The target is a protein-tyrosine-phosphatase from Gammaproteobacteria, an enzyme of the kind that removes phosphate from tyrosine residues. Its binding site combined hydrophobic side chains, several of them aromatic, with charged groups, spread over helices, strands and loops. The starting design was a helical minibinder of 65 residues.

Target sequence: MFQKILVVCTGNICRSPVGAAFLTSHLPGRAIASAGLAACIGRPVDPAARSLAERDGLRVDDHLARQLTPELVHNHQLILVMGRAQRDGVVQMVPESWGKTMLFGKWLGDCEIEDPYRQSVEVFARTHEQLKAAATAWAARLE

Starting binder sequence: MELSPEERAFVDDNSFFFEGQGPIFKQFEDDMTPEEKAIFDRLKAKSKELGGPKAFVAFVRRLRQ

The two are predicted to dock like this:
Amino acid sequence: MFQKILVVCTGNICRSPVGAAFLTSHLPGRAIASAGLAACIGRPVDPAARSLAERDGLRVDDHLARQLTPELVHNHQLILVMGRAQRDGVVQMVPESWGKTMLFGKWLGDCEIEDPYRQSVEVFARTHEQLKAAATAWAARLE
Amino acid sequence: MELSPEERAFVDDNSFFFEGQGPIFKQFEDDMTPEEKAIFDRLKAKSKELGGPKAFVAFVRRLRQ
């Protein structure tokens, strides 16, 4: 049973805050947070990502991007990353995390979730749907 | 002992399972394709050869260093 879950992307403004919000909506009793490997520290969720999240009833207004630290990795029981490069980055930072670091898209055929930052509306929409589906699949297995 | 690139990728994508954790263990095996099952079976055989799951994980962790 995983009570403390950390969702990680690069900037912590487009993907991981939304993924964490989706998971929280499914698992309201859990401690679910997010961070970035190279975070846009202090910035809110990207406006395009926020608009999509709001249409699905998620509240992400209070999010401020923060840098991933070894302490955050150690303090969470499950680390969910957007792609294999991010997995390698987390494991390089904290080698002990290898056995608890999994793709957010694990249950979508080990799908890597594309970075929509500075991309088209279509890329943001695709990424959003991937985050939604991935979070649903994780929630079903974490229940 | 060596892992093929295919075996190495499978272990890294499924590290949670090899750490022997969580209630998703049964669903993990049930969700495998025939191709994934074949890789998994080879990895189980290598794990047994090394002395079991703990020895296998230690071996894999050394490869990542």
């Amino acid at each position: 049973m995983f009570q403390k879950i950390l969702v990680v992307c690069t900037g912590n403004i487009c993907r991981s805050p939304v993924g964490a919000a989706f998971l929280t909506s499914h698992l309201p009793g859990r401690a679910i947070a997010s961070a970035g490997l190279a975070a846009c520290i202090g910035r809110p969720v990207d406006p395009a990502a926020r608009s999509l999240a709001e249409r699905d009833g998620l509240r992400v207004d209070d999010h401020l991007a923060r840098q991933l630290t070894p302490e955050l990795v150690h303090n969470h029981q499950l680390i969910l990353v957007m792609g294999r490069a991010q997995r390698d980055g987390v494991v390089q930072m904290v080698p002990e995390s290898w056995g608890k670091t999994m793709l957010f898209g694990k249950w979508l055929g080990d799908c890597e979730i594309e970075d929509p930052y500075r991309q088209s509306v279509e890329v943001f929409a695709r990424t959003h749907e991937q985050l939604k589906a991935a979070a649903t699949a994780w929630a079903a297995r974490l229940e | 002992m060596e892992l093929s690139p295919e075996e190495r990728a499978f272990v890294d994508d499924n590290s949670f399972f090899f750490e022997g954790q969580g209630p998703i263990f049964k669903q993990f095996e049930d969700d495998m394709t025939p191709e994934e099952k074949a890789i998994f079976d080879r990895l189980k055989a290598k794990s047994k050869e090394l002395g079991g799951p703990k020895a296998f994980v230690a071996f894999v962790r050394r490869l990542r260093q």

All structures were computed rather than measured, as was every verdict on whether binding rose, fell or held. Each mutant was built on, and compared with, the best design so far, called the incumbent.

## Mutant 1: Ser15Ile

Ser15Ile was predicted to be strongly detrimental to binding. In the binder's first helix, Ser15 lay against the target's Trp98 and hydrogen-bonded to its backbone. Isoleucine is bulkier and has no hydroxyl, so it presumably could not fill that role. The mutant could not be placed reliably on the target.

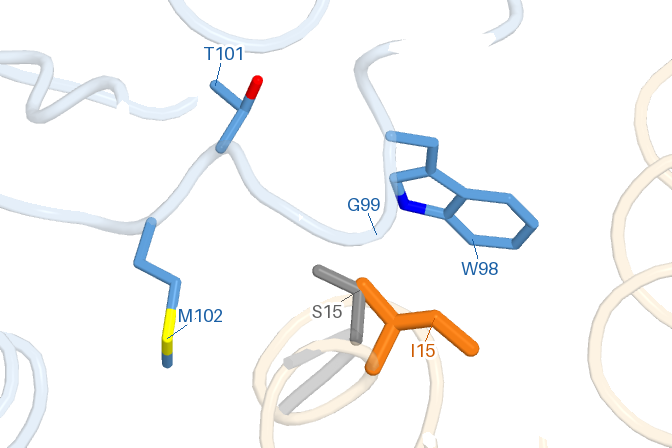
Ser15Ile near the target's Trp98 and Gly99, with the old side chain gray, the new one orange and target residues blue. In every panel, a dashed line is a polar contact in that particular model; the description keeps to bonds found in a majority of the models.

## Mutant 2: Ser15Tyr

With Ser15Tyr, the binder was expected to bind far less tightly, and no dependable binding mode emerged. Tyrosine retains a hydroxyl but carries it beyond a large ring, probably too far out to reproduce serine's bond to the target backbone.

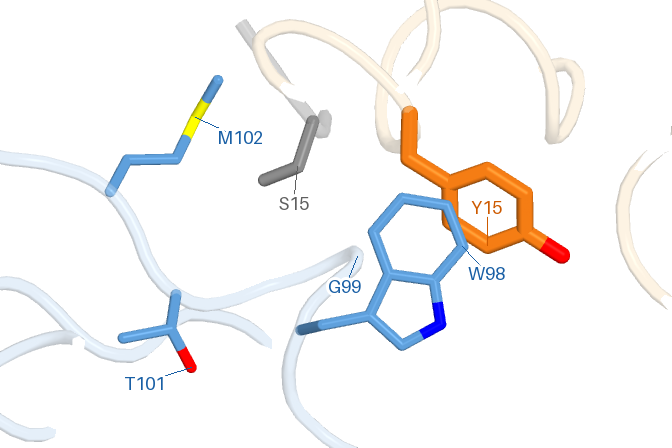
Ser15Tyr beside the target's Trp98, Gly99, Thr101 and Met102.

## Mutant 3: Val11Glu + Ser15Val

Val11Glu + Ser15Val probably bound much worse than the incumbent, by prediction. Both original first-helix residues had touched the target's Trp98. One substitution put a charge in place of a hydrophobic contact, and the other removed the serine hydroxyl. The mutant's placement was uncertain, and either could have been responsible.

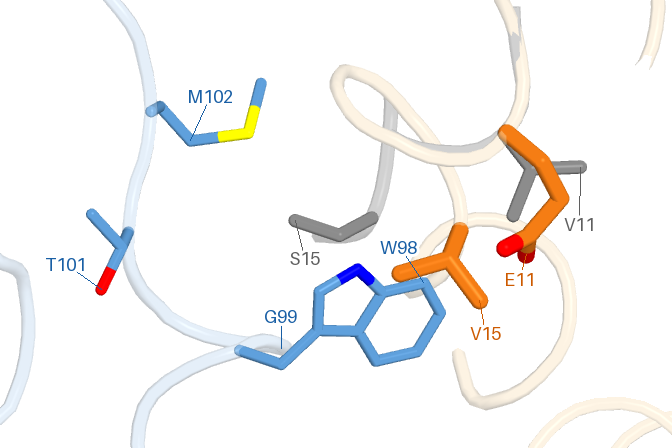
Val11Glu + Ser15Val laid onto the earlier design's pose, near the target's Trp98 and Gly99.

## Mutant 4: Asp12Lys + Arg61Glu

Asp12Lys + Arg61Glu was computed to be highly unfavorable, leaving no trustworthy model of the complex. The binder's Asp12 had hydrogen-bonded to the target's Trp98 and, through backbone, to Arg87, while Arg61 in the fourth helix only grazed the target around Glu96. The reversals may have brought like charges together, lysine near Arg87 and glutamate near Glu96.

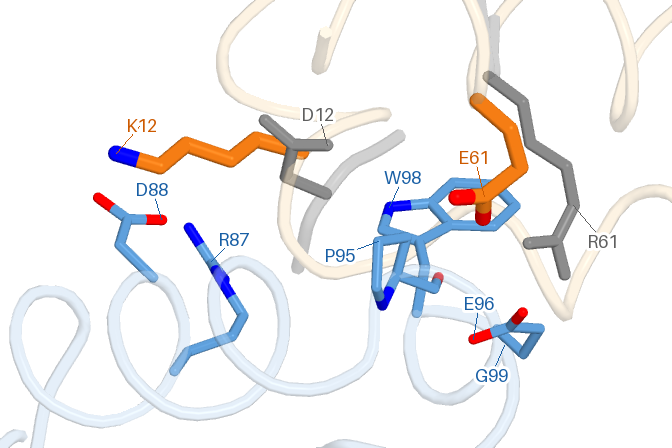
Asp12Lys + Arg61Glu laid onto the earlier design's pose, with the target's Arg87, Asp88, Glu96 and Trp98.

## Mutant 5: Val11Ala + Ile24Val

With Val11Ala + Ile24Val, the modelled binder held the target less tightly. Ala11 still touched the target's Trp98, and Val24, in a binder loop, rested against the target's Arg141, which isoleucine had only brushed. The binder's Phe16 and Phe17 gained hydrophobic contacts, while its Glu19 left Trp98. These shifts did not clearly explain the decline.

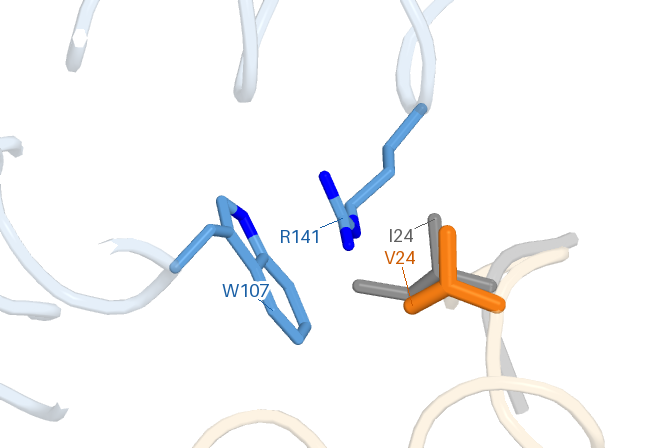
Ile24Val near the target's Trp107 and Arg141.

## Mutant 6: Glu19Ala

Glu19Ala was predicted to bind better than the incumbent. In the loop after the binder's first helix, glutamate had lain against the target's Trp98 and Gly99 without forming a salt bridge. Alanine kept the Gly99 contact and plausibly spared the cost of partly burying an unpaired charge. This mutant became the incumbent.

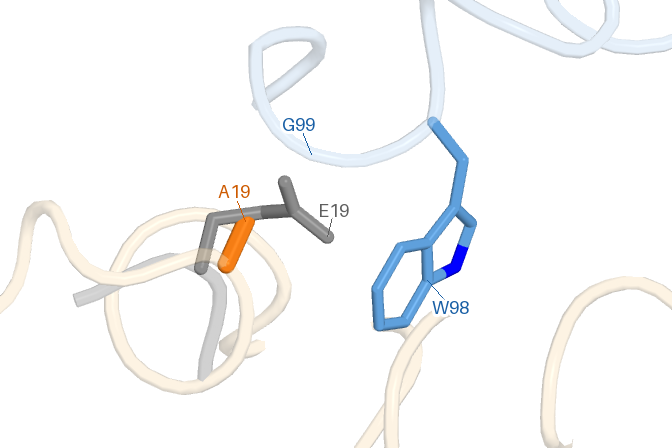
Glu19Ala beside the target's Trp98 and Gly99.

## Mutant 7: Asp13Trp

Asp13Trp was likely very damaging to predicted binding. From the first helix, the binder's Asp13 had formed salt bridges with the target's Arg84 and Arg87. A bulky, neutral indole cannot replace that charge pairing, which may be why the mutant found no well-defined position.

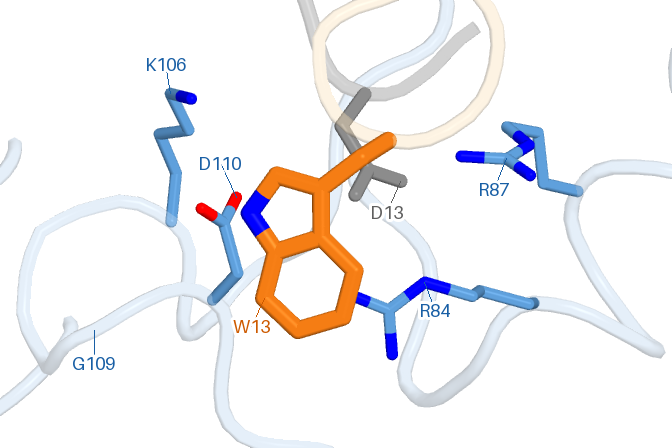
Asp13Trp laid onto the earlier design's pose, among the target's Arg84, Arg87, Lys106 and Asp110.

## Mutant 8: Phe16Met + Phe28Trp

With Phe16Met + Phe28Trp, the binder appeared in the model to bind more tightly. Its Phe16, in the first helix, had touched the target's Met102 and Trp107. Methionine instead reached Phe2, Leu78, Met102 and Trp138, suggesting that a flexible chain fitted this hydrophobic patch well. In the second helix, Trp28 kept phenylalanine's contact with the target's Trp107, now with a broader ring. The pair was carried forward, though their separate contributions were unknown.

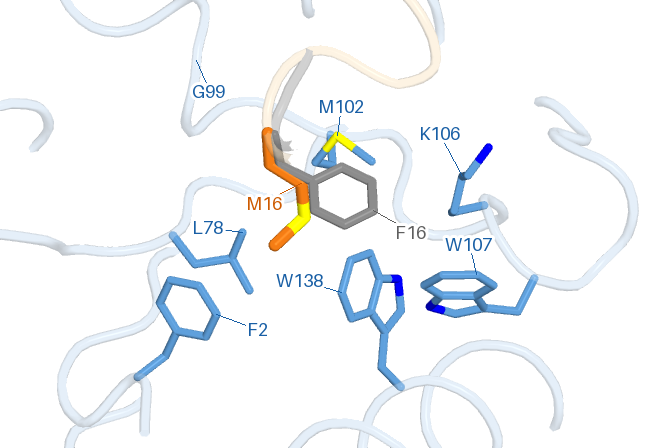
Phe16Met among the target's Phe2, Leu78, Met102, Trp107 and Trp138.

## Mutant 9: Phe17Gln + Gln27Ile

Phe17Gln + Gln27Ile was expected to bind much worse, and its arrangement on the target was unresolved. The binder's Phe17 had leaned on the target's Trp107, and Gln27, in the second helix, on Arg141. Losing the aromatic contact may have been costly, as may placing a nonpolar residue beside arginine.

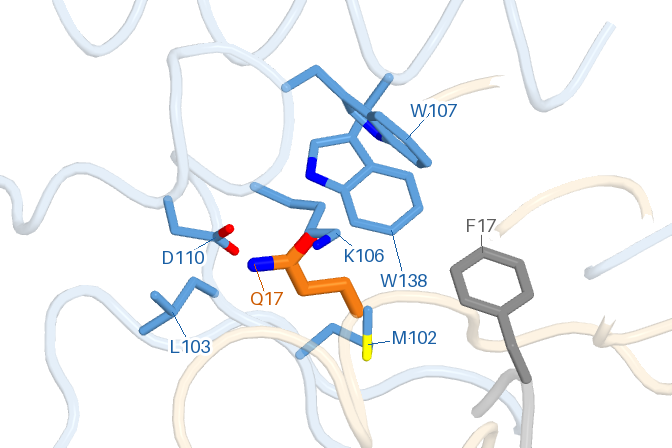
Phe17Gln laid onto the earlier design's pose, near the target's Met102, Trp107 and Trp138.

## Mutant 10: Asp13Lys

Asp13Lys was computed to be severely detrimental. The binder's aspartate had sat close to the like-charged target residue Asp110, and lysine turned this into a salt bridge. However, the bridges to the target's Arg84 and Arg87 disappeared, as did the one between binder Arg64 and target Asp88. Pairing with the arginines apparently mattered more than relieving the repulsion.

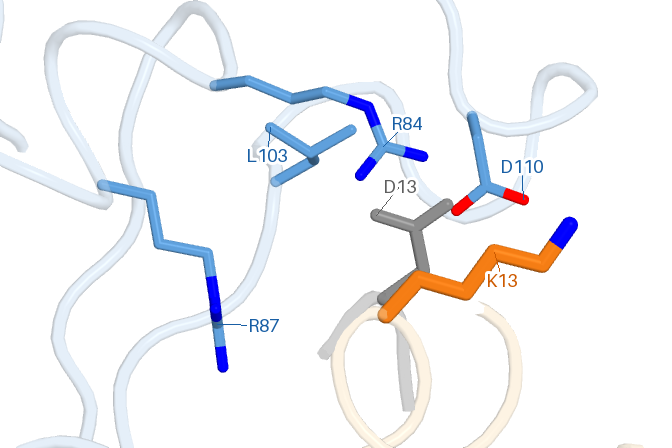
Asp13Lys with the target's Arg84, Arg87 and Asp110.

## Mutant 11: Ser15Tyr + Trp28Val

With Ser15Tyr + Trp28Val, predicted binding was far weaker, and no credible complex emerged. In this incumbent, Ser15 hydrogen-bonded to the target backbone at both Trp98 and Thr101, and Trp28 met the target's Trp107. Tyrosine had already been very unfavorable alone, so the result said little about valine.

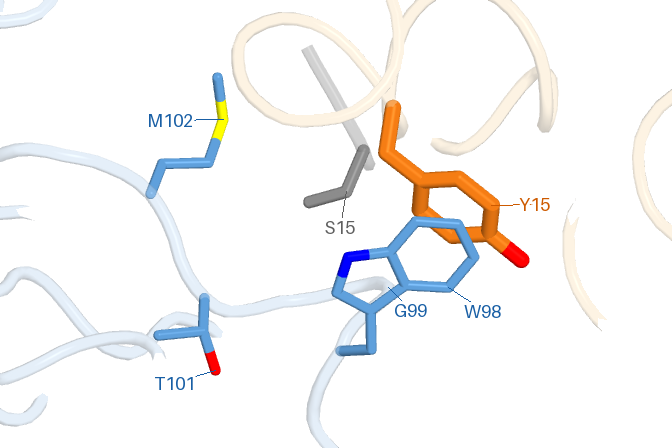
Ser15Tyr beside the target's Trp98, Gly99, Thr101 and Met102.

## Mutant 12: Val11Ile + Ser15Asp

Val11Ile + Ser15Asp probably bound far worse, according to a prediction that could not settle its position. Isoleucine modestly enlarged a side chain facing the target's Trp98. Aspartate, although small and polar, cannot ordinarily donate a hydrogen bond to a backbone carbonyl as serine can. It was the likelier cause, but was not tested alone.

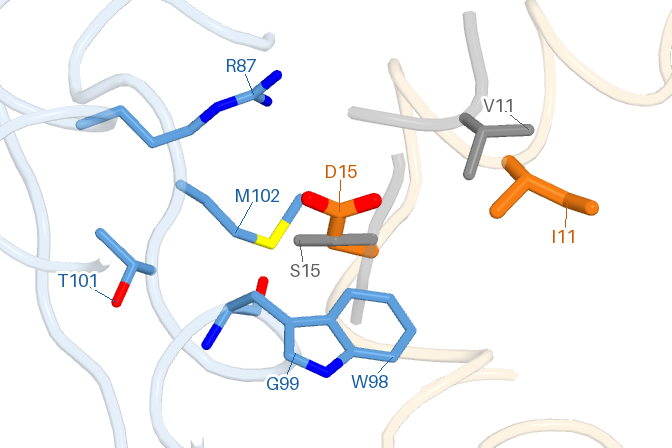
Val11Ile + Ser15Asp near the target's Arg87, Trp98 and Thr101.

## Mutant 13: Gly22Ser + Arg64Gln

Gly22Ser + Arg64Gln was predicted to benefit binding. Binder loop position 22 made no lasting target contact with either residue. In the fourth helix, Gln64 gave up arginine's salt bridge to the target's Asp88 and only skimmed Trp98. The binder's Ala19 and Arg61 settled against that tryptophan as Val60 withdrew. The contacts offered no clear reason for the gain, but the bridge was evidently dispensable. Both substitutions entered the incumbent.

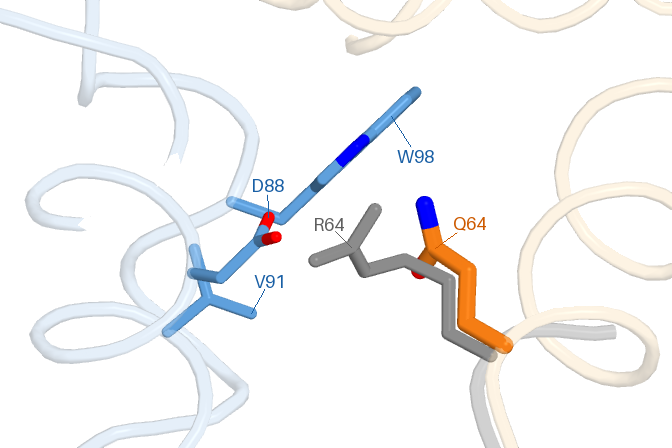
Arg64Gln near the target's Asp88, Val91 and Trp98.

## Mutant 14: Ser15Ile + Gln64Arg

With Ser15Ile + Gln64Arg, the binder was modelled as binding much less tightly. Ile15 touched the target's Trp98 and Gly99 but lacked serine's hydrogen bonds to the backbone, and the binder's Val11, Asp12 and Ala19 lost interactions with Trp98. The restored Arg64 lay against Trp98 without regaining its salt bridge. Together with the first mutant, this suggested that hydrophobic contact could not replace the serine hydroxyl.

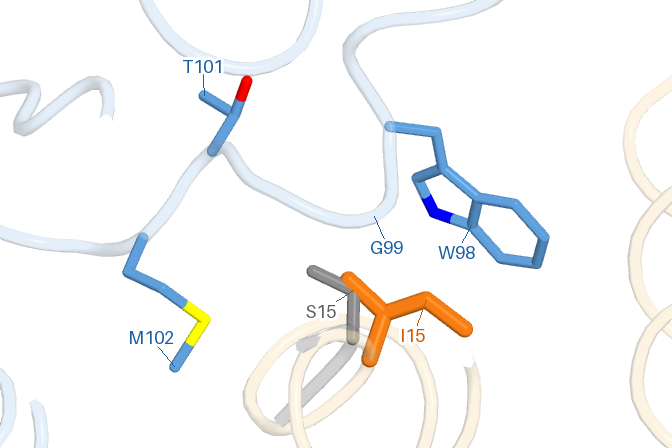
Ser15Ile beside the target's Trp98, Gly99, Thr101 and Met102.

## Mutant 15: Phe25Tyr + Gln64Tyr

Phe25Tyr + Gln64Tyr was expected to bind better than the incumbent. Position 25, in the binder's second helix, had no persistent target contact before or after. Tyr64 rested against the target's Trp98, which glutamine had scarcely reached. The binder's Val60 returned to Trp98 and Met16 to Trp138, although Val11 and Asp12 lost their Trp98 interactions. Contact between aromatic rings was a plausible, unisolated source of the gain. Both tyrosines were kept.

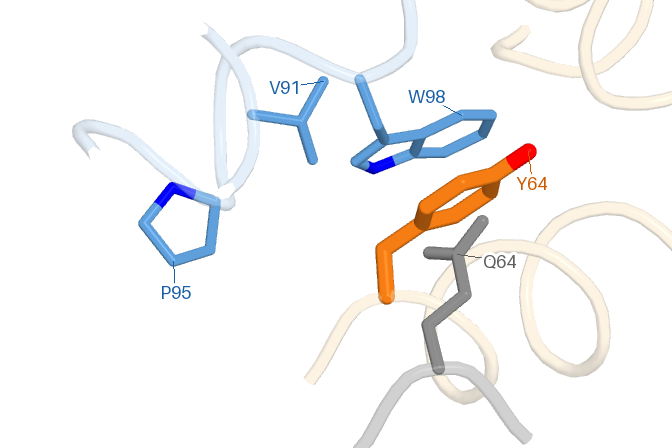
Gln64Tyr near the target's Val91, Pro95 and Trp98, with the old binder laid onto the new pose.

## Mutant 16: Asp12Arg

Asp12Arg was likely detrimental to computed binding. The binder's Arg12 kept the backbone hydrogen bond to the target's Arg87 and gained a salt bridge with Asp88, but brought its own positive charge close to Arg87. That repulsion may have outweighed the new bridge, and aspartate was retained.

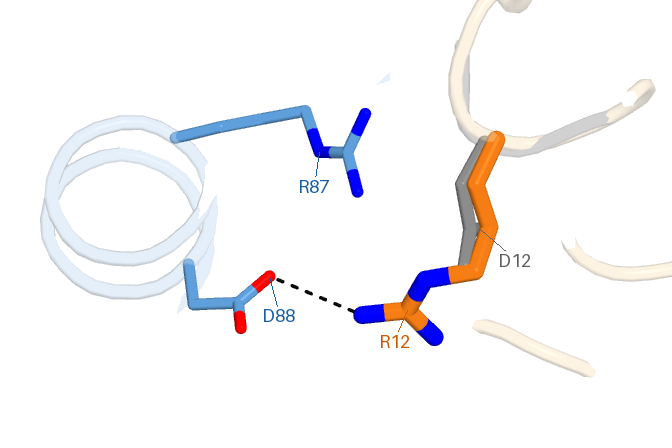
Asp12Arg beside the target's Arg87 and Asp88.

## What the target asked of a binder

The best design was mutant 15, carrying Phe16Met + Glu19Ala + Gly22Ser + Phe25Tyr + Phe28Trp + Arg64Tyr. It was predicted to bind far better than the starting design, with a confidently modelled interface.

Final binder sequence: MELSPEERAFVDDNSMFFAGQSPIYKQWEDDMTPEEKAIFDRLKAKSKELGGPKAFVAFVRRLYQ

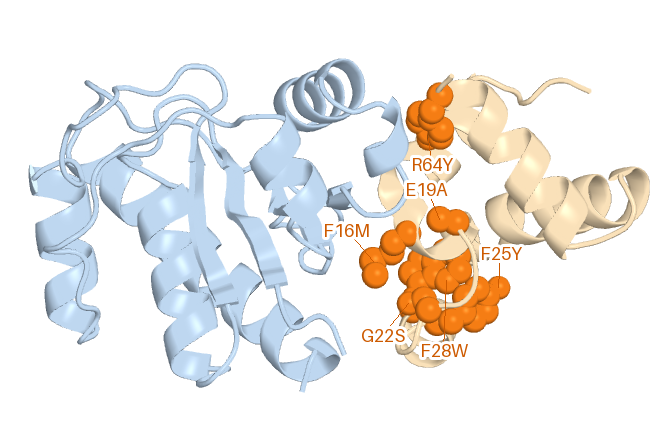
The final complex, with the target pale blue, the binder pale orange and side chains that differ from the start as orange spheres.

The predictions favored polar anchors in the binder's first helix: Ser15, small and able to hydrogen-bond to the target backbone at Trp98 and Thr101, and an acidic Asp13 facing the target's Arg84 and Arg87. The binder's Asn14 bond to Lys106 and Asp31 bridge to Arg141 were also present, but were never varied.

Around these anchors, the favored design placed flexible Met16 in the target's Phe2, Leu78, Met102 and Trp138 patch, aromatic Phe17 and Trp28 against Trp107, and Ala19 and Tyr64 against Trp98. Of these, only the small, neutral Ala19 was tested alone.

The predictions argued against every tested replacement of binder Ser15, against bulk or positive charge at position 13, and against positive charge at position 12. A new salt bridge did not pay when it came with a positive side chain near the target's arginines.